The target is a cupin domain-containing protein from Alcaligenaceae.

Target sequence: MSELEKPGVPSFFKLSGQLPAQGRTDTPMAASDRMAVVLKAYAATGENELHAHPNEDHVFVVLQGQATFHGPHGEMRTIGPREGVMLPHGTFYWFKATSEEQLVMIRVGCAVGDAPRQGRIGIDGLPMDGHSAANKEVPVILSGRCF

Starting minibinder: MPTVEEVLEKLKKAKSFILTIKDDSGKQKTMVGDADEPFDDDDEDTLKKFLEMYYSEFDPGSKIELKLYK

Modelled complex:
């Protein structure tokens, strides 16, 4: 029988965050040692490249705008507000904002076992960053508006 | 890079912030804070955990750019 060393305390949060005019932003919402909840916002220049997370499952739920998700074999699906996607660890995907207004999504990540959490691999199995090559040098500019 | 604690102390005193961490390869992440909400102990703990996660993803030689607004 295991014993709770100390009981958990709820972390309440409100989905609100500064919107980018360029690039993308993370607004922290809540975290535990296994899970992270972040509000993600994207302008047109914030897209990523095909990648997988070997050590985390991810759920995205769209709150505003549209995201088009792409798989490694030409799969393509556009989702909008109140729609979501589950991306189990090891799933290859990329997405981009495909709406005039900023894409806003809640992203929930959950660690898989004891493996190091954050990390991305490309289709070749090698580490990669979270921006496309075209967007590495694009600075984030805030719009002055909040979600 | 400054310590997580040093950054956290600055963020606690701002109404809003933009924090970007970037390494030599161009890898970057940008965290933003909300100007409309008072900073409380639960917000501080969450923010500390996110800072720790960011620091674990980037090499110690990475650069932090921090903009604070009153």
């Amino acid at each position: 029988m295991s014993e709770l060393e100390k009981p958990g305390v709820p972390s309440f949060f409100k989905l609100s965050g500064q919107l980018p005019a360029q690039g993308r932003t993370d607004t922290p919402m809540a975290a535990s040692d296994r899970m992270a909840v972040v509000l993600k916002a994207y302008a047109a220049t914030g897209e990523n490249e095909l990648h997988a997370h070997p050590n985390e499952d991810h759920v995205f739920v769209v709150l505003q705008g549209q995201a088009t998700f792409h798989g490694p074999h030409g799969e393509m699906r556009t989702i909008g507000p109140r729609e979501g996607v589950m991306l189990p660890h090891g799933t290859f995907y990329w997405f981009k904002a495909t709406s005039e207004e900023q894409l806003v999504m809640i992203r929930v990540g959950c660690a898989v076992g004891d493996a190091p959490r954050q990390g991305r691999i490309g289709i070749d199995g090698l580490p990669m960053d979270g921006h496309s090559a075209a967007n590495k040098e694009v600075p984030v500019i805030l719009s002055g508006r909040c979600f | 890079m400054p310590t997580v604690e040093e950054v956290l102390e600055k963020l606690k005193k701002a109404k809003s912030f933009i924090l970007t961490i970037k390494d030599d390869s161009g890898k970057q992440k940008t965290m933003v804070g909300d100007a409309d909400e008072p900073f409380d102990d639960d917000d501080e703990d969450t923010l500390k955990k996110f800072l720790e996660m960011y620091y674990s993803e980037f090499d110690p030689g990475s650069k932090i750019e921090l903009k604070l607004y009153k």

Nothing here is measured in an assay: all structures and effects on binding are a model's predictions.

The first design makes Ser25Gly+Phe50Leu in the starting binder, our initial baseline. Ser25, in a loop, grazes target Lys136, while Phe50, in helix 2, rests against target Pro28, Ala31 and Val38. If these substitutions are applied, binding is predicted to go down. Gly25 makes a backbone hydrogen bond to target Lys136, but Leu50 loses target Ala31. Leucine may cover this nonpolar patch less fully than a ring does.

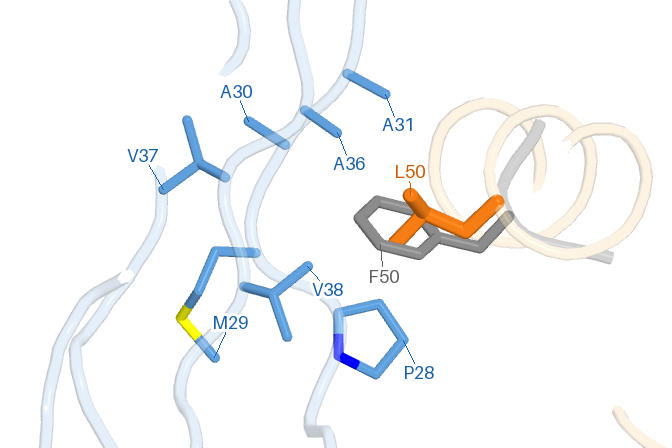
Phe50Leu near target Pro28, Ala31 and Val38, with the old side chain gray, the new one orange and target residues blue. In every panel, a dashed line is a polar contact in that particular model; the text follows the consensus of the predictions, so the two can differ.

Again from the start, Lys49Gly+Glu57Lys changes helix 2, where Lys49 lies against target Ala31 and Glu57 forms a salt bridge with target Arg120. The pair probably impairs binding severely, according to the model. Gly49 has no lasting contact, and Lys57 only brushes target Gln118 and His131. Glycine may loosen the helix, and lysine may be repelled by the arginine.

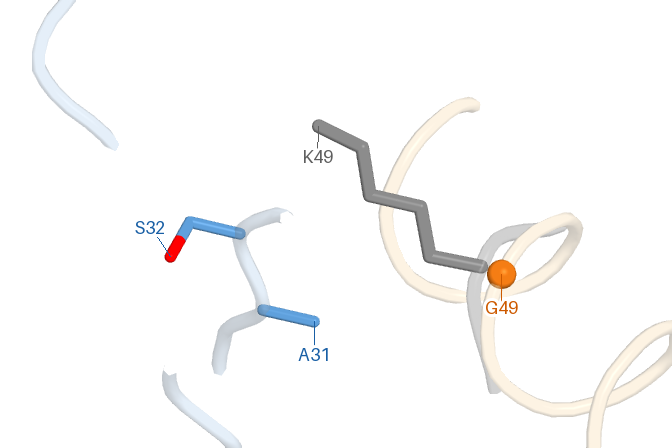
Lys49Gly beside target Ala31 and Ser32.

Gln28Met+Phe50Asn replaces the same ring along with Gln28, which hydrogen-bonds from strand 2 to the backbone of target Lys136. With both applied, modelled binding is greatly reduced. Met28 loses that bond, and Asn50 keeps only target Pro28. A small polar side chain seems poorly suited to the nonpolar patch, though either substitution could contribute.

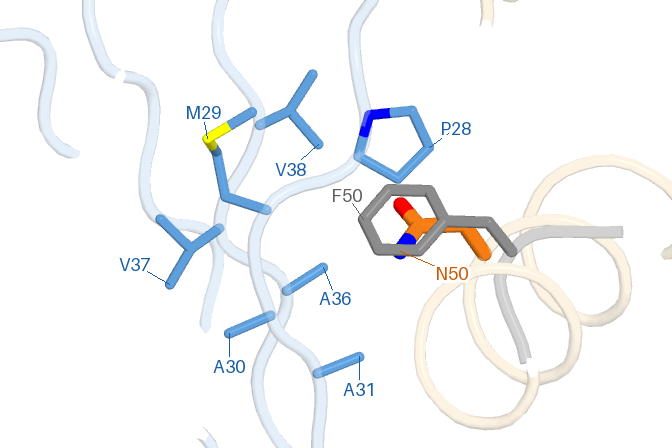
Phe50Asn facing target Pro28, Ala31 and Val38.

Met31Val+Thr46His alters a strand 2 residue touching target Pro28 and a helix 2 residue touching target Ala30. Predicted affinity, with the baseline as reference, is maintained. Val31 still meets target Pro28 and His46 hydrogen-bonds to target Ser11 and the Ala31 backbone, but binder Gly33 loses its bond to target Gln18. Gains and losses may cancel, and neither substitution is kept.

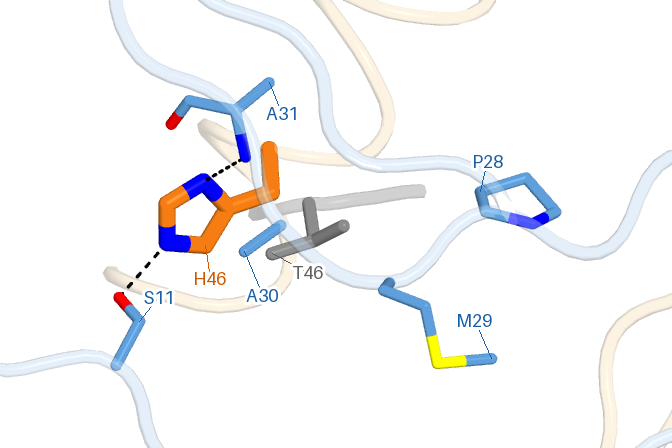
Thr46His among target Ser11, Ala30 and Ala31.

Next comes Lys29Arg+Glu57Ala. Lys29, in strand 2, hydrogen-bonds to target Gln118 and sits near target Arg120, the salt-bridge partner of binder Glu57. With these in place, the binder is expected to match the baseline, which stays unchanged. Arg29 still faces a like charge, and Ala57 trades the bridge for contact with target Gln118. The bridge thus appears dispensable, at least in this pairing.

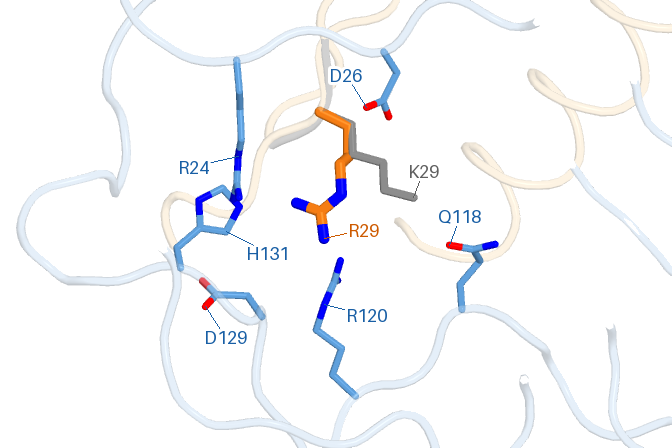
Lys29Arg near target Asp26, Gln118 and Arg120.

Lys29Glu+Tyr54Phe reverses the charge near target Arg120 and removes the hydroxyl of Tyr54, a helix 2 residue hydrogen-bonded to target Asp26. For this binder, computed association is strongly disfavored relative to the baseline. Glu29 bridges to target Arg120 but also lies near the negative Asp26, and Phe54 has no stable contact. Repulsion and the missing hydrogen bond plausibly outweigh the new bridge.

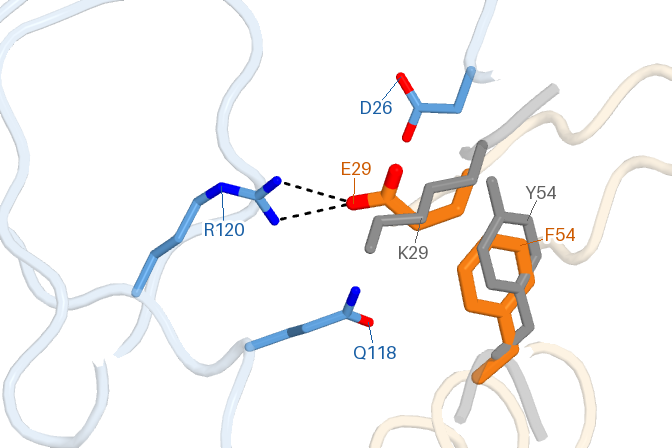
Lys29Glu+Tyr54Phe around target Asp26, Gln118 and Arg120.

In Ile18Met+Phe39Leu, the original Ile18 reaches from strand 1 to target Leu142, while loop residue Phe39 has no consistent partner on the target. If the pair is applied, predicted binding goes up. Met18 spans target Val140 and Leu142, Leu39 remains unengaged, and binder Gln28 loses its bond to target Lys136. Flexible methionine may fit this hydrophobic stretch better, although an indirect effect of Leu39 is possible. This design becomes the baseline.

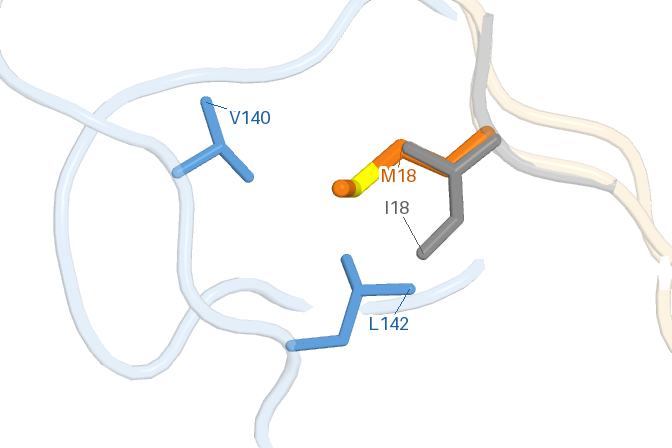
Ile18Met beside target Val140 and Leu142.

On that baseline, Phe17Tyr+Ser56Ala changes a strand 1 residue whose backbone hydrogen-bonds to target Gln18 and a helix 2 residue with no regular target contact. The model suggests this probably makes no difference to binding. Tyr17 skims target Gln18 and Pro28, and Ala56 finds no partner, so both side chains seem peripheral. The pair is set aside.

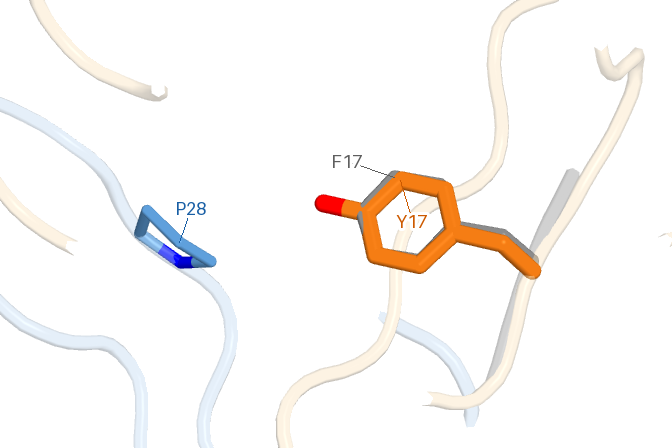
Phe17Tyr near target Pro28.

Asp42Asn+Ser56Ala combines the same alanine with a substitution at Asp42, which lightly touches target Pro10 and Ser11 from helix 2. With both in place, the binder is predicted to outperform the baseline. Asn42 hydrogen-bonds to the backbone of target Pro10, binder Gln28 gains a backbone bond to target His131, and binder Lys49 reaches target Ser32. Unlike aspartate, asparagine can donate a hydrogen bond to a backbone carbonyl. That is a plausible explanation, though Ala56, still out of contact, could help by stabilizing the helix. Both join the baseline.

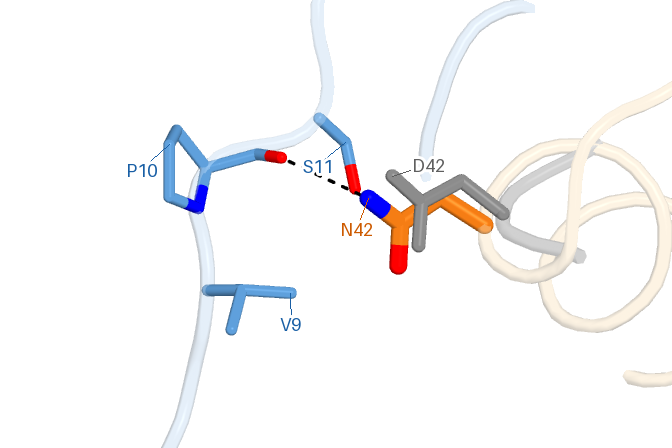
Asp42Asn next to target Val9, Pro10 and Ser11.

Met31Leu+Asp34Ile lies in strand 2, where Met31 contacts target Pro28 and Asp34 just reaches target Gln18 and Cys146. For this binder, modelled association is disfavored relative to the baseline. Leu31 meets target Asp26 and Pro28, and Ile34 meets target Gln18, while binder Gln28 loses its bond to target His131. The extra packing brings no net benefit, and the contacts give no clear cause.

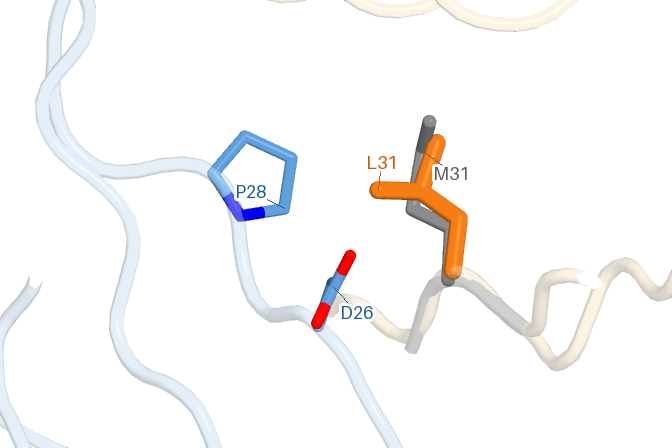
Met31Leu beside target Asp26 and Pro28.

Phe17Met+Asn42Pro replaces a ring that now only grazes target Gln18 and the asparagine bonded to target Pro10. With these applied, binding is expected to be sharply reduced. Met17 remains marginal, and Pro42 sits against target Pro28 instead. Proline cannot donate the hydrogen bond and may reshape this part of the helix, a cost that new bonds to target Gln18 and Ser11 apparently do not offset.

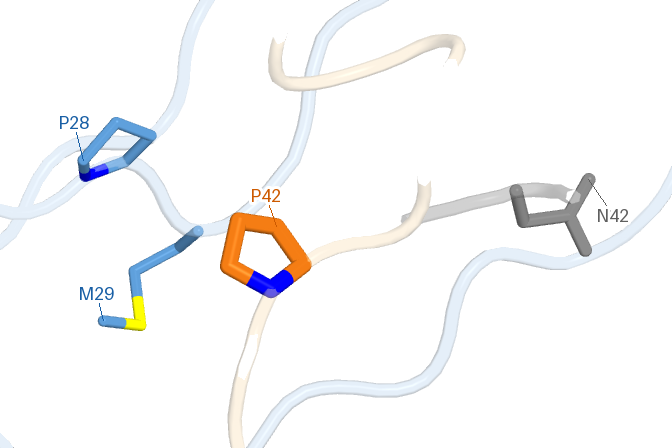
Asn42Pro near target Pro28 and Met29, with the old binder superimposed on the new pose.

Asp34Ile+Ile64Val revisits the aspartate at the fringe of target Gln18 and Cys146, and shortens a strand 3 residue that does not engage the target. Computed affinity decreases against the baseline. Ile34 scarcely reaches target Ser16, Val64 gains no contact, and binder Gln28 again loses target His131. Asp34Ile is common to two setbacks, which makes it a suspect, but it is never tested alone.

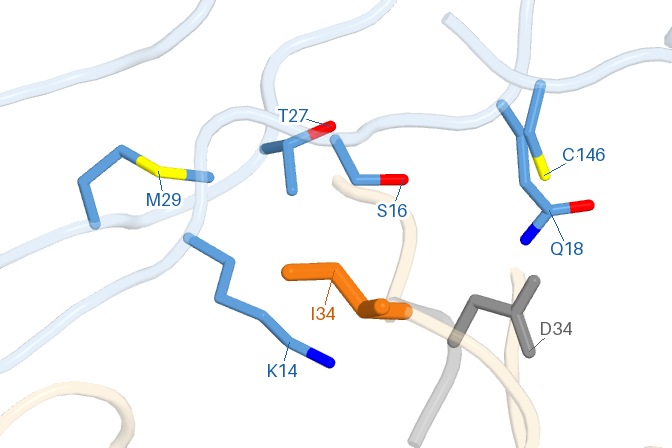
Asp34Ile among target Ser16, Gln18 and Cys146.

Phe17Tyr+Asn42Val again changes the binder residues beside target Gln18 and Pro10. With the pair in place, the binder underperforms the baseline in the prediction. Tyr17 makes only glancing contacts, and Val42 exchanges the hydrogen bond for packing against target Pro28. Since Tyr17 is tolerated in an earlier design, losing the asparagine is the likelier cause.

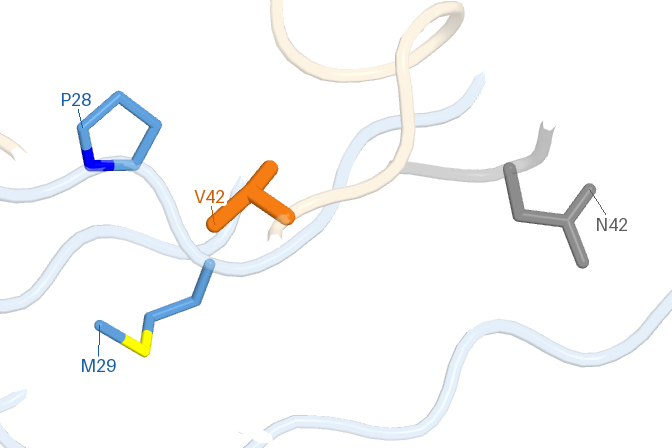
Asn42Val near target Pro28 and Met29, with the old binder overlaid on the new pose.

In Gly33His+Phe50Val, the strand 2 glycine bonds through its backbone to target Gln18, and Phe50 now covers target Pro28, Ala31, Ala36 and Val38. For the substituted binder, predicted association is heavily disfavored relative to the baseline. His33 loses the bond, and Val50 retains only target Pro28. Valine is probably too short for the patch, and histidine may disturb a backbone shape that glycine allows.

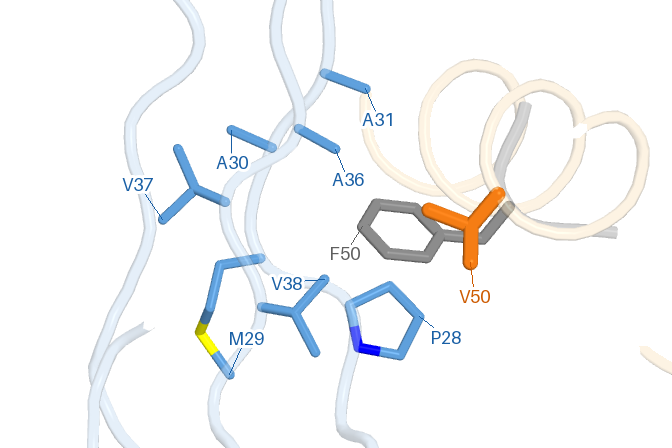
Phe50Val facing target Pro28, Ala31, Ala36 and Val38.

Phe50Ile+Glu57His changes the ring on that patch and the glutamate paired with target Arg120. If both are applied, computed binding goes down. Ile50 holds target Pro28 and Ala31 but loses Ala36 and Val38, while His57 leans on target Gln118 without the bridge. Because an earlier design tolerates losing that bridge, reduced coverage of the patch seems the stronger explanation.

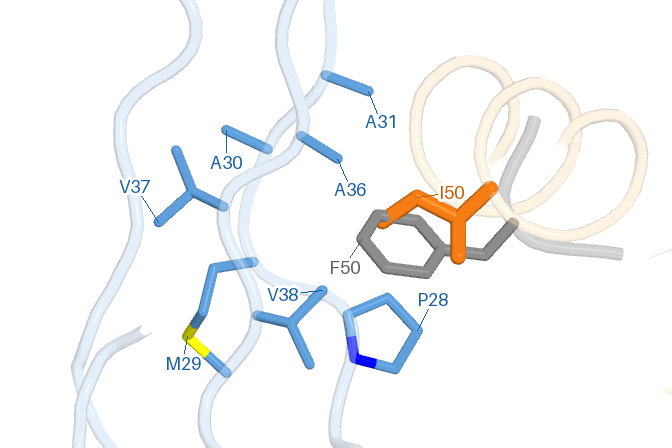
Phe50Ile opposite target Pro28, Ala31, Ala36 and Val38.

Thr46Pro+Leu47Phe alters neighbors in helix 2 that both touch target Pro28, with Thr46 also reaching target Ala30. With these applied, binding is presumably reduced, going by the model. Pro46 contacts target Pro28 and Met29, Phe47 stays on target Pro28, and binder Lys49 loses target Ser32. Proline may distort the helix, or the bulkier ring may shift how it sits.

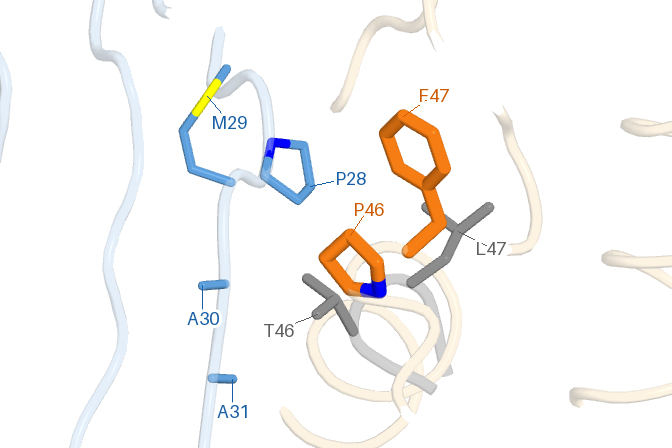
Thr46Pro+Leu47Phe along target Pro28, Met29, Ala30 and Ala31.

The best predicted design overall carries Ile18Met+Phe39Leu+Asp42Asn+Ser56Ala.

Its sequence: MPTVEEVLEKLKKAKSFMLTIKDDSGKQKTMVGDADEPLDDNDEDTLKKFLEMYYAEFDPGSKIELKLYK

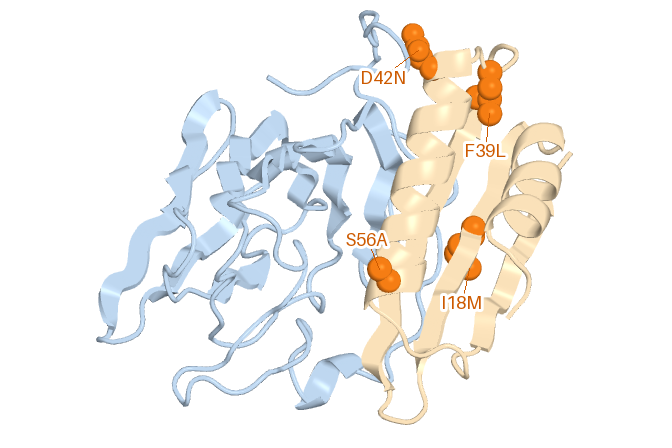
The final complex, with the target pale blue, the binder pale orange and side chains that differ from the start as orange spheres.

For this target, the predictions favor a binder that pairs a strand with it and lays a helix alongside. Binder Thr30 and Val32 make backbone hydrogen bonds with target Asp26. On the helix, a large aromatic side chain, Phe50, best covers target Pro28, Ala31, Ala36 and Val38, supported by binder Thr46, Leu47, Lys49 and Met53. At the edges, the favored binder has a flexible hydrophobic residue at 18 for target Val140 and Leu142, a hydrogen-bond donor at 42 for the target Pro10 backbone, and tyrosine at 54 for target Asp26. The salt bridge from binder Glu57 appears more negotiable.

The predictions argue against smaller or polar residues at binder position 50, charge reversals at 29 and 57, isoleucine at 34, and proline or glycine at the helix 2 sites tried. Because every design changes two residues together, each of these preferences remains an inference.